# Fitting a minibinder to a cyanobacterial DUF2442 protein

The surface this binder covers runs across a pair of short strands, the loop leading into them and the start of a helix, with the chain's N-terminus alongside. It belongs to the target, a DUF2442 domain-containing protein from Cyanobacteriota.

Target sequence: MEKCHDVQQIDFEGAVMILSVDNRRYLLPLSEVSPRLASAGDIERKAYRVSPSGYGIHWPILDEDLSIDGLLKLAEQLSQNRSNEGGFVTIE

Starting sequence of the 93-residue minibinder: QSEKEEIYNFVARSRRVFLPDFGEDKREKKPSPEVLKERQRIIKENEGLPKKYSFSLKKIFALLEKGADEGLSFKEYKKLFRLMFEVEEKLVQ

Predicted structure:
């Protein structure tokens, strides 16, 4: 089965999601990612499943679904906003 | 084996053409004629699958047909996302 993405890491530190996809690492503010994740505790945040092809993430307790392509697009948007407003960056 | 691969390829192609990206504007415009044509092509190429396989594929096809005709609401896109997720999980079991 060919994968859409290779999702390598999903972790949480404070209000930040640590996401490693396709050999790149991203730090995404949860307030930008999902209000449900931002307001959730660690147990709910850590209870997720990644689709077998790596196209998406499902959180059963929070009833939240996020696409990997969507998260990567958000990361790009935040990088562009950094040029204008001092946003956040992709970390390798 | 070939059967699972056929279902997987259908889901993968459908996902790329029908599902919006994360953070996409909720004021989604009607799909372009090029997008509608590609959606209709995917449906036609795979129309035999729902008759062969599970009830989950029937639900997916109903949403795809609506999406190829006029587009889907945000709630309908979310349902489609979840159904495809579930089919993938069953394929790897």
């Amino acid at each position: 089965m060919e994968k859409c993405h290779d999702v390598q890491q999903i972790d949480f530190e404070g209000a930040v999601m640590i996401l490693s996809v396709d050999n790149r690492r991203y730090l995404l503010p949860l307030s930008e990612v999902s209000p449900r994740l931002a307001s959730a505790g660690d147990i709910e945040r850590k209870a997720y499943r990644v689709s077998p092809s790596g196209y998406g993430i499902h959180w059963p307790i929070l009833d939240e679904d996020l696409s990997i392509d969507g998260l990567l697009k958000l990361a790009e948007q935040l990088s562009q906003n950094r040029s204008n407003e001092g946003g956040f960056v992709t970390i390798e | 084996q070939s059967e699972k691969e056929e279902i997987y390829n259908f889901v993968a192609r459908s996902r790329r053409v029908f599902l919006p990206d994360f953070g996409e504007d909720k004021r989604e415009k009607k799909p372009s004629p090029e997008v509608l044509k590609e959606r209709q092509r995917i449906i036609k190429e795979n129309e035999g699958l729902p008759k062969k396989y599970s009830f989950s594929l029937k639900k997916i096809f109903a949403l795809l047909e609506k999406g190829a005709d006029e587009g889907l609401s945000f709630k309908e896109y979310k349902k489609l996302f979840r159904l495809m997720f579930e089919v993938e999980e069953k394929l790897v079991q």

The binder meets this surface with helix 1, the loop after it and helix 4. All structures and binding effects here are computed, and none has been tested in an experiment. Each variant is made from the best design so far and compared with it, and only edits from a variant that outperforms it are carried forward.

## 1. What does changing glutamate 89 to lysine do?

The modelled interaction gets weaker. On binder helix 4, Glu89 forms a salt bridge with target Arg49 and rests against target Pro52. Lysine still reaches the proline but puts a positive charge beside the arginine, probably turning attraction into repulsion.

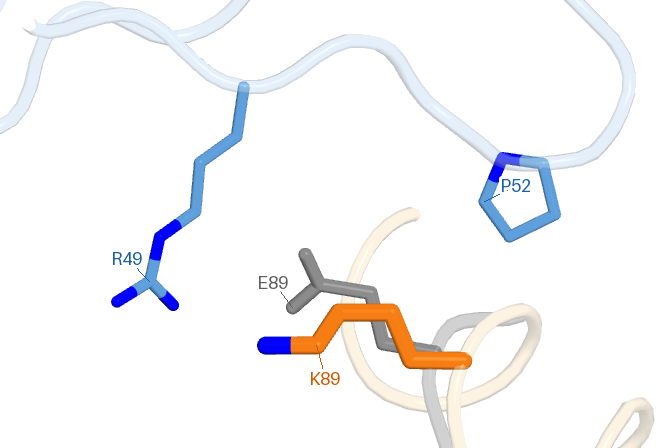
Glutamate 89 to lysine, with the old side chain in gray, the new one in orange, and target Arg49 and Pro52 in blue. Only one of the repeated predictions is pictured each time, with dashes for its possible hydrogen bonds; the text counts only contacts that most of the models share.

## 2. How do tyrosine 8 to asparagine and phenylalanine 81 to aspartate fare together?

This variant is predicted to bind more weakly. On binder helix 1, Tyr8 touches target Met1, Glu2 and Ser53, while asparagine reaches only Met1. On helix 4, Phe81 spreads over target Tyr55, Gly56, Asp65, Leu66 and Ser67. Aspartate keeps the Tyr55 contact but sets a like charge near Asp65. Losing either ring could explain the result.

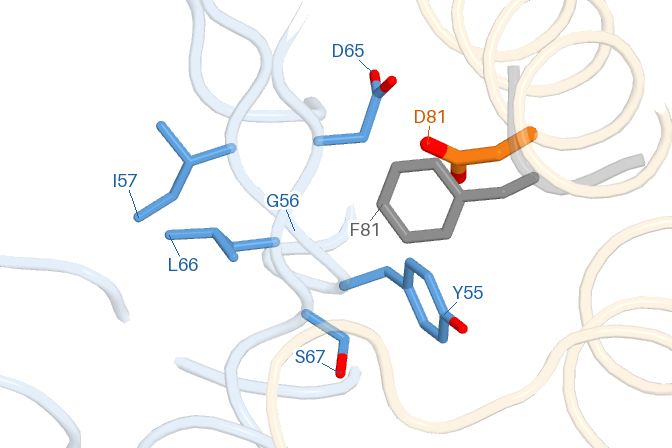
Phenylalanine 81 to aspartate, near target Tyr55, Asp65 and Leu66.

## 3. What about glutamate 6 to isoleucine with glycine 23 to asparagine?

The pair outperforms the starting design in silico, and both edits are carried forward. Binder position 6, in helix 1, has no lasting target contact either way. In the loop, Gly23 has none either, but Asn23 lies against target Leu66 and Gly70 and hydrogen bonds to the backbone of Ser67. That foothold is a plausible cause, though the edits are not tested separately.

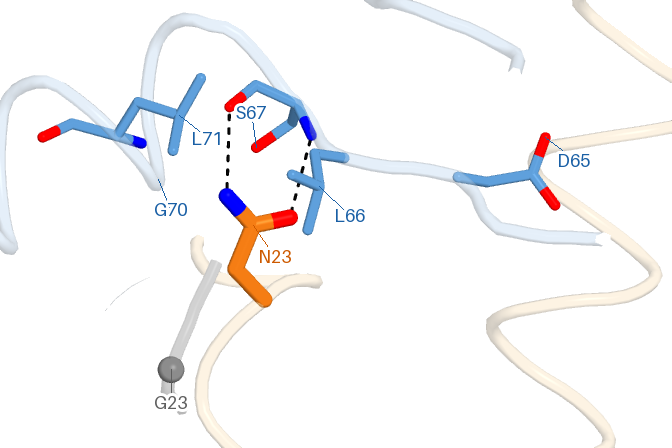
Glycine 23 to asparagine, beside target Leu66, Ser67 and Gly70.

## 4. What follows from changing asparagine 23 to histidine?

Predicted binding is about the same, so Asn23 stays. Histidine gives up the hydrogen bond to target Ser67 and the contact with Leu66, keeps Gly70 and reaches Val33. The ring's new contact may offset what is lost.

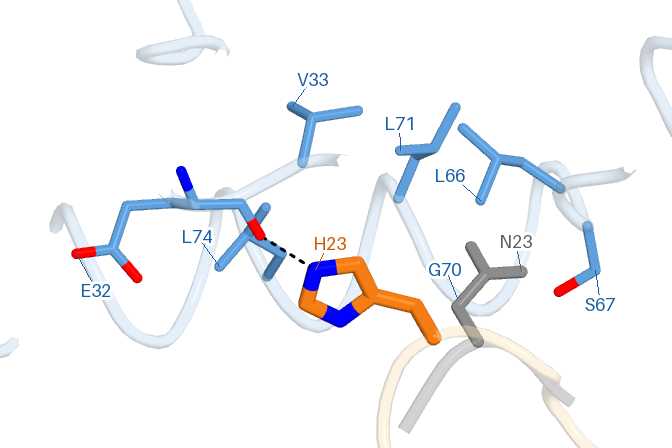
Asparagine 23 to histidine, with target Val33, Leu66, Ser67 and Gly70.

## 5. How does the interface respond to changing arginine 82 to tryptophan?

The variant underperforms in silico. From binder helix 4, Arg82 touches target His58 and forms salt bridges with Asp63 and Asp65. Tryptophan lies against target His58 and Arg49, but its neutral ring cannot pair with the acids, which likely accounts for the loss.

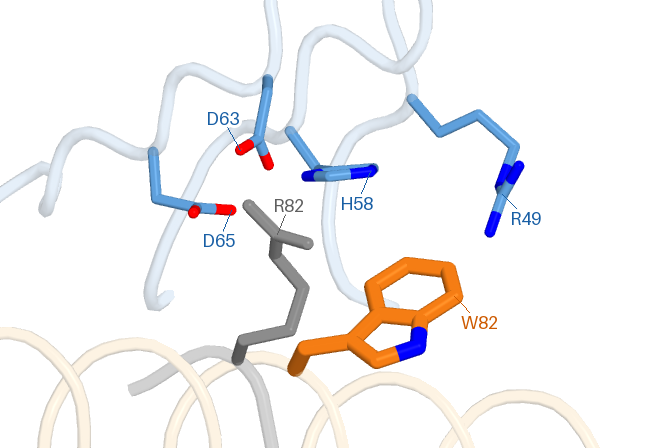
Arginine 82 to tryptophan, among target Arg49, His58, Asp63 and Asp65.

## 6. What comes of changing glutamate 24 to glycine?

The modelled interaction gets stronger, and Gly24 is kept. Neither residue at this binder loop position holds a steady target contact. Elsewhere, binder Lys78 comes against target Asp63 and binder Leu91 against target Met1, while binder Glu88 loses its packing with target Ser53. Glycine may let the loop settle differently, but the contacts offer no direct explanation.

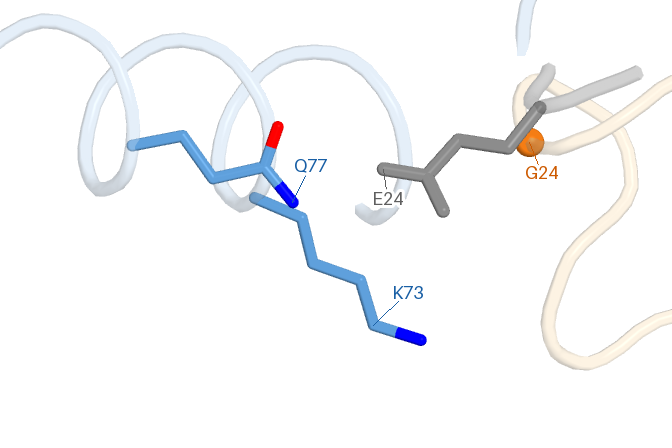
Glutamate 24 to glycine, with target Lys73 and Gln77.

## 7. What is the effect of changing arginine 15 to alanine?

The design is predicted to bind more tightly, and the edit carries forward. On binder helix 1, alanine touches target Tyr55, as arginine does. Nearby, binder Tyr8 gains contact with target Glu2 and Pro52, and its hydrogen bond moves from the backbone of Glu2 to that of Ser53. A smaller side chain may let the helix seat more comfortably.

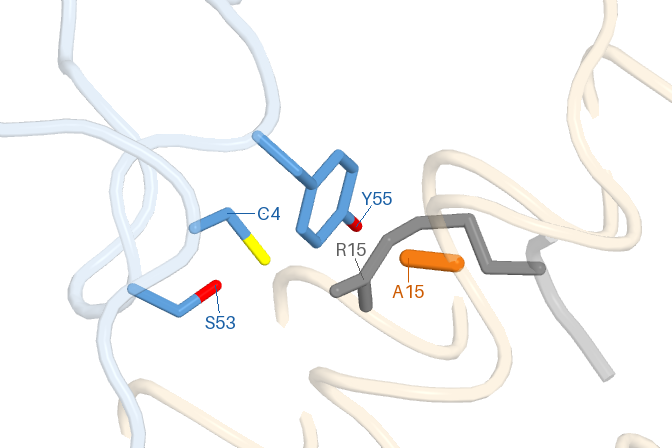
Arginine 15 to alanine, near target Cys4, Ser53 and Tyr55.

## 8. How does proline 20 to glutamine perform with phenylalanine 81 to tryptophan?

Together they weaken the modelled interaction. In the binder loop, Pro20 only grazes target Ser67, whereas Gln20 meets target Asp69 and makes a backbone hydrogen bond with Gly70. Binder Trp81 keeps most of phenylalanine's contacts, trades target Leu66 for His58 and hydrogen bonds to Ser67. These contacts do not explain the decline, which might reflect a bulkier ring or a less rigid loop.

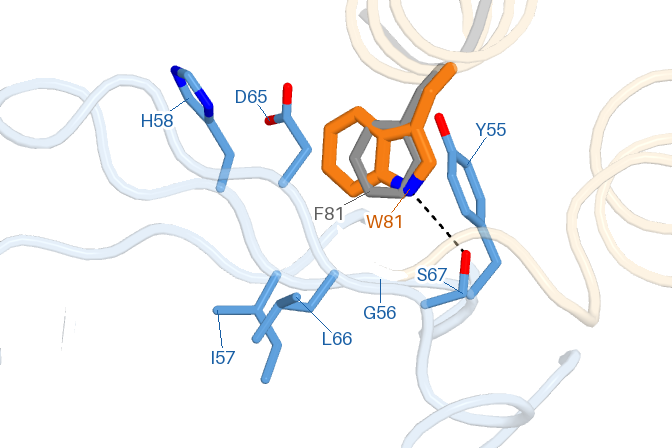
Phenylalanine 81 to tryptophan, among target Tyr55, His58, Leu66 and Ser67.

## 9. What happens with methionine 84 to leucine and phenylalanine 85 to aspartate?

The variant underperforms by a wide margin in silico and cannot be placed reliably on the target. In the best design so far, these helix 4 residues are both engaged: Met84 with target Tyr55, and Phe85 with target Arg49, Val50, Ser51 and His58. Putting a charge in place of a well-packed ring is probably costly, though the leucine may contribute too.

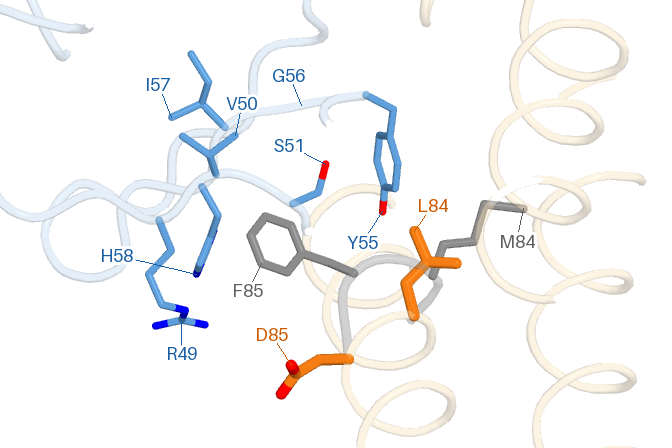
Methionine 84 to leucine and phenylalanine 85 to aspartate, overlaid on the earlier design's pose near target Arg49, Tyr55 and His58.

## 10. What do tyrosine 8 to phenylalanine and aspartate 69 to lysine do?

Predicted binding tightens, and both edits join the best design so far. Binder Phe8 stays against target Met1, Pro52 and Ser53, giving up the Glu2 contact and the hydrogen bond to Ser53. Binder Glu5 also comes against target Met1. The binder's position 69, in helix 3, makes no steady target contact before or after. The tyrosine hydroxyl looks dispensable, but either edit could supply the gain.

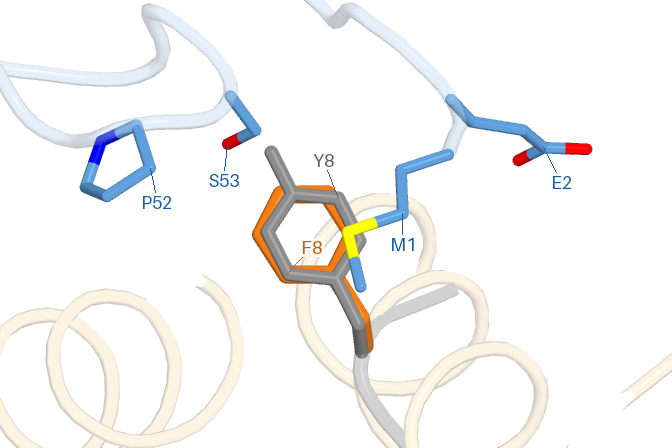
Tyrosine 8 to phenylalanine, beside target Met1, Glu2, Pro52 and Ser53.

## 11. How about glycine 67 to alanine with phenylalanine 74 to arginine?

The modelled interaction is essentially unchanged, and neither edit is kept. These binder positions, in helices 3 and 4 respectively, do not engage the target in either version. Contacts shift elsewhere, including the loss of a salt bridge between binder Arg13 and target Glu2, with little apparent net effect.

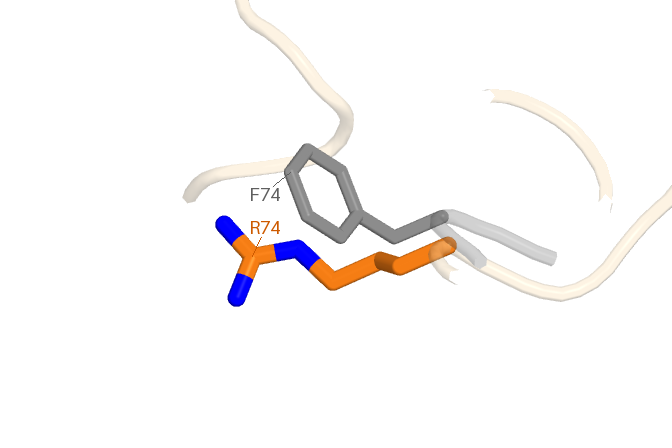
Phenylalanine 74 to arginine, with no target residue near enough to be drawn.

## 12. What results from changing glutamate 88 to lysine?

The design is predicted to bind far more weakly, with no dependable bound arrangement. Glu88, on binder helix 4, nestles against target Pro52, Ser53 and Tyr55 and hydrogen bonds to both the backbone and side chain of Ser53. Lysine's side chain cannot accept hydrogen bonds, so it probably cannot hold this loop in the same way.

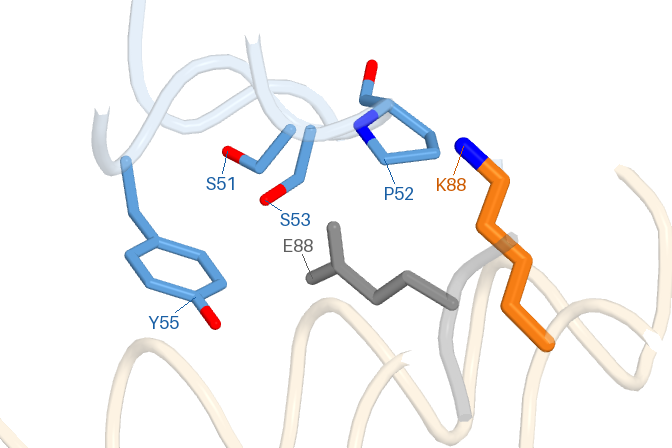
Glutamate 88 to lysine, overlaid on the earlier design's pose beside target Pro52, Ser53 and Tyr55.

## 13. Where does changing methionine 84 to glutamate lead?

The modelled interaction gets much weaker, and the binder's placement becomes uncertain. Binder Met84 offers a flexible, nonpolar surface to target Tyr55. Glutamate would have to shed water to sit against that ring, a likely reason why such a modest contact is so sensitive.

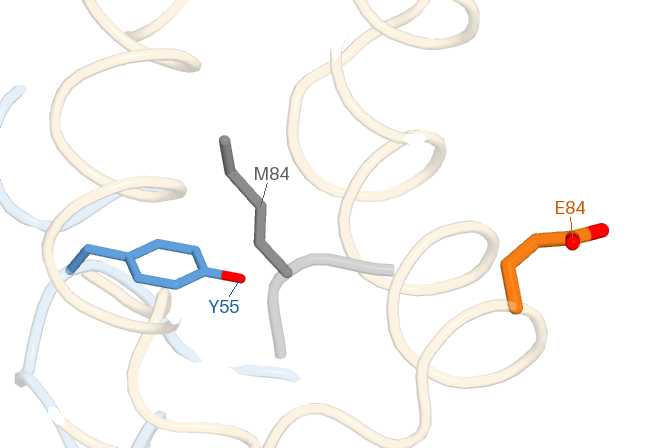
Methionine 84 to glutamate, overlaid on the earlier design's pose next to target Tyr55.

## 14. How do arginine 16 to tryptophan and asparagine 23 to aspartate combine?

They underperform heavily in silico. On binder helix 1, Arg16 touches target Cys4 and forms a salt bridge with target Asp69, while tryptophan keeps only the Cys4 contact. In the binder loop, Asp23 loses asparagine's hold on target Leu66, Ser67 and Gly70. Both edits remove polar interactions, and their shares of the loss cannot be separated.

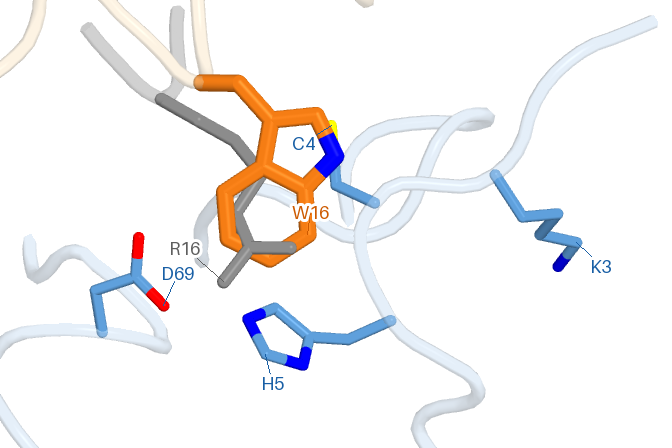
Arginine 16 to tryptophan, near target Cys4, His5 and Asp69.

## 15. What of phenylalanine 81 to leucine with glutamate 88 to leucine?

Predicted binding is far weaker, and no reliable complex emerges. At binder position 81, leucine remains nonpolar but lacks the flat ring that covers the target's strands. At 88, its side chain cannot hydrogen bond to target Ser53. Either loss, or both, could unseat helix 4.

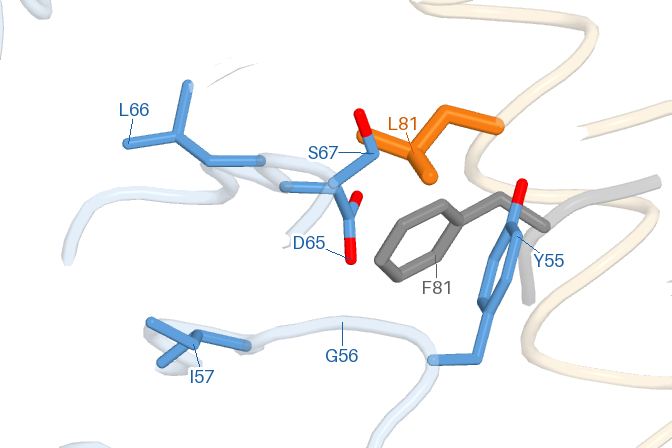
Phenylalanine 81 to leucine, with target Tyr55, Ile57, Asp65 and Leu66.

## 16. What does tyrosine 77 to lysine do alongside phenylalanine 81 to histidine?

The variant is predicted to bind more weakly. Binder position 77, in helix 4, has no steady target contact with either residue. Binder His81 still touches target Tyr55 and Asp65, adding a hydrogen bond to the latter, but loses Gly56, Ile57, Leu66 and Ser67. Reduced coverage is a plausible cause, although an indirect effect of Lys77 remains possible.

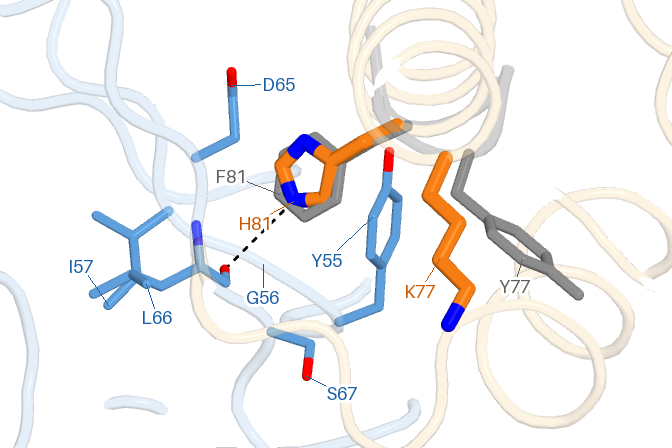
Tyrosine 77 to lysine and phenylalanine 81 to histidine, with target Tyr55, Asp65 and Ser67.

## 17. How does changing arginine 16 to aspartate play out?

It weakens the modelled interaction. Binder Asp16 no longer touches target Cys4, and it faces target Asp69 with a like charge where there was a salt bridge. Binder Arg13 also loses its salt bridge with target Glu2. As with the tryptophan variant, the result fits a preference for positive charge here.

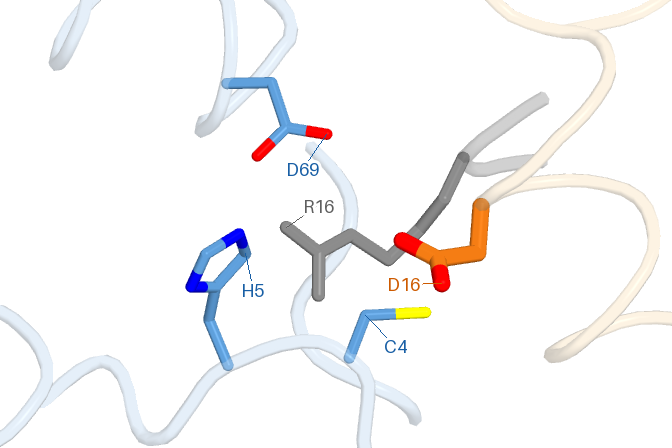
Arginine 16 to aspartate, beside target Cys4, His5 and Asp69.

## 18. What happens on changing phenylalanine 85 to tyrosine?

The two designs perform about equally in silico, so Phe85 stays. Tyrosine keeps the contacts with target Arg49, Ser51 and His58 and the backbone hydrogen bond to Tyr55, losing only Val50. The shared ring seems to do the work, with no evident benefit from the hydroxyl.

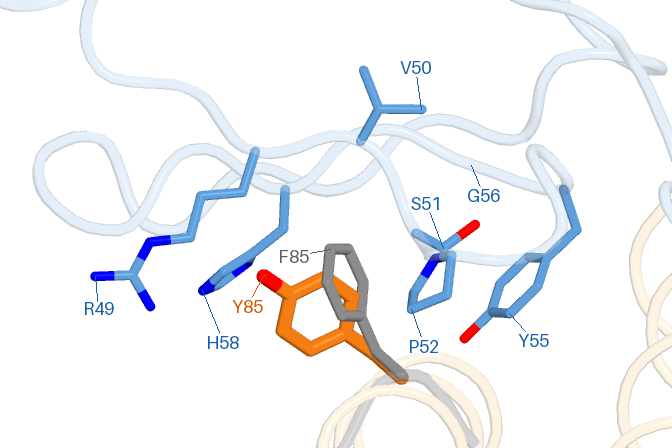
Phenylalanine 85 to tyrosine, among target Arg49, Val50, Ser51 and His58.

## The final design and what the target wants

The best design overall comes from variant 10 and far outperforms the start in silico. It carries glutamate 6 to isoleucine, tyrosine 8 to phenylalanine, arginine 15 to alanine, glycine 23 to asparagine, glutamate 24 to glycine and aspartate 69 to lysine.

Final sequence: QSEKEIIFNFVARSARVFLPDFNGDKREKKPSPEVLKERQRIIKENEGLPKKYSFSLKKIFALLEKGAKEGLSFKEYKKLFRLMFEVEEKLVQ

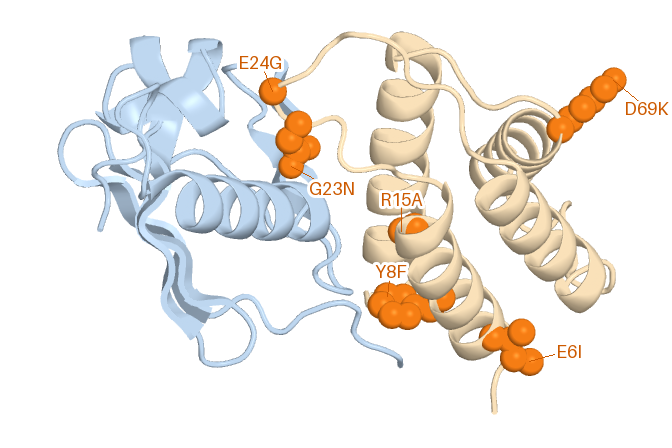
The whole final complex, with the target in pale blue, the binder in pale orange and side chains that differ from the start as orange spheres.

The predictions favor a nonpolar core on binder helix 4, gathered around target Tyr55 and the neighboring strands: phenylalanine at 81, methionine at 84, and phenylalanine or tyrosine at 85. Every replacement of Phe81 underperforms, though always alongside another edit. Around this core, they favor binder Glu88 hydrogen bonding to target Ser53, and matched charges: binder Arg82 with target Asp63 and Asp65, binder Glu89 with target Arg49, and binder Arg16 with target Asp69.

Along binder helix 1 and its loop, the models favor an aromatic ring at 8, alanine over arginine at 15, asparagine or histidine at 23, and glycine over glutamate at 24. They argue against putting acidic side chains in the nonpolar core, giving up the hydrogen bond acceptor at 88, and removing or reversing the matched charges at 16, 82 and 89.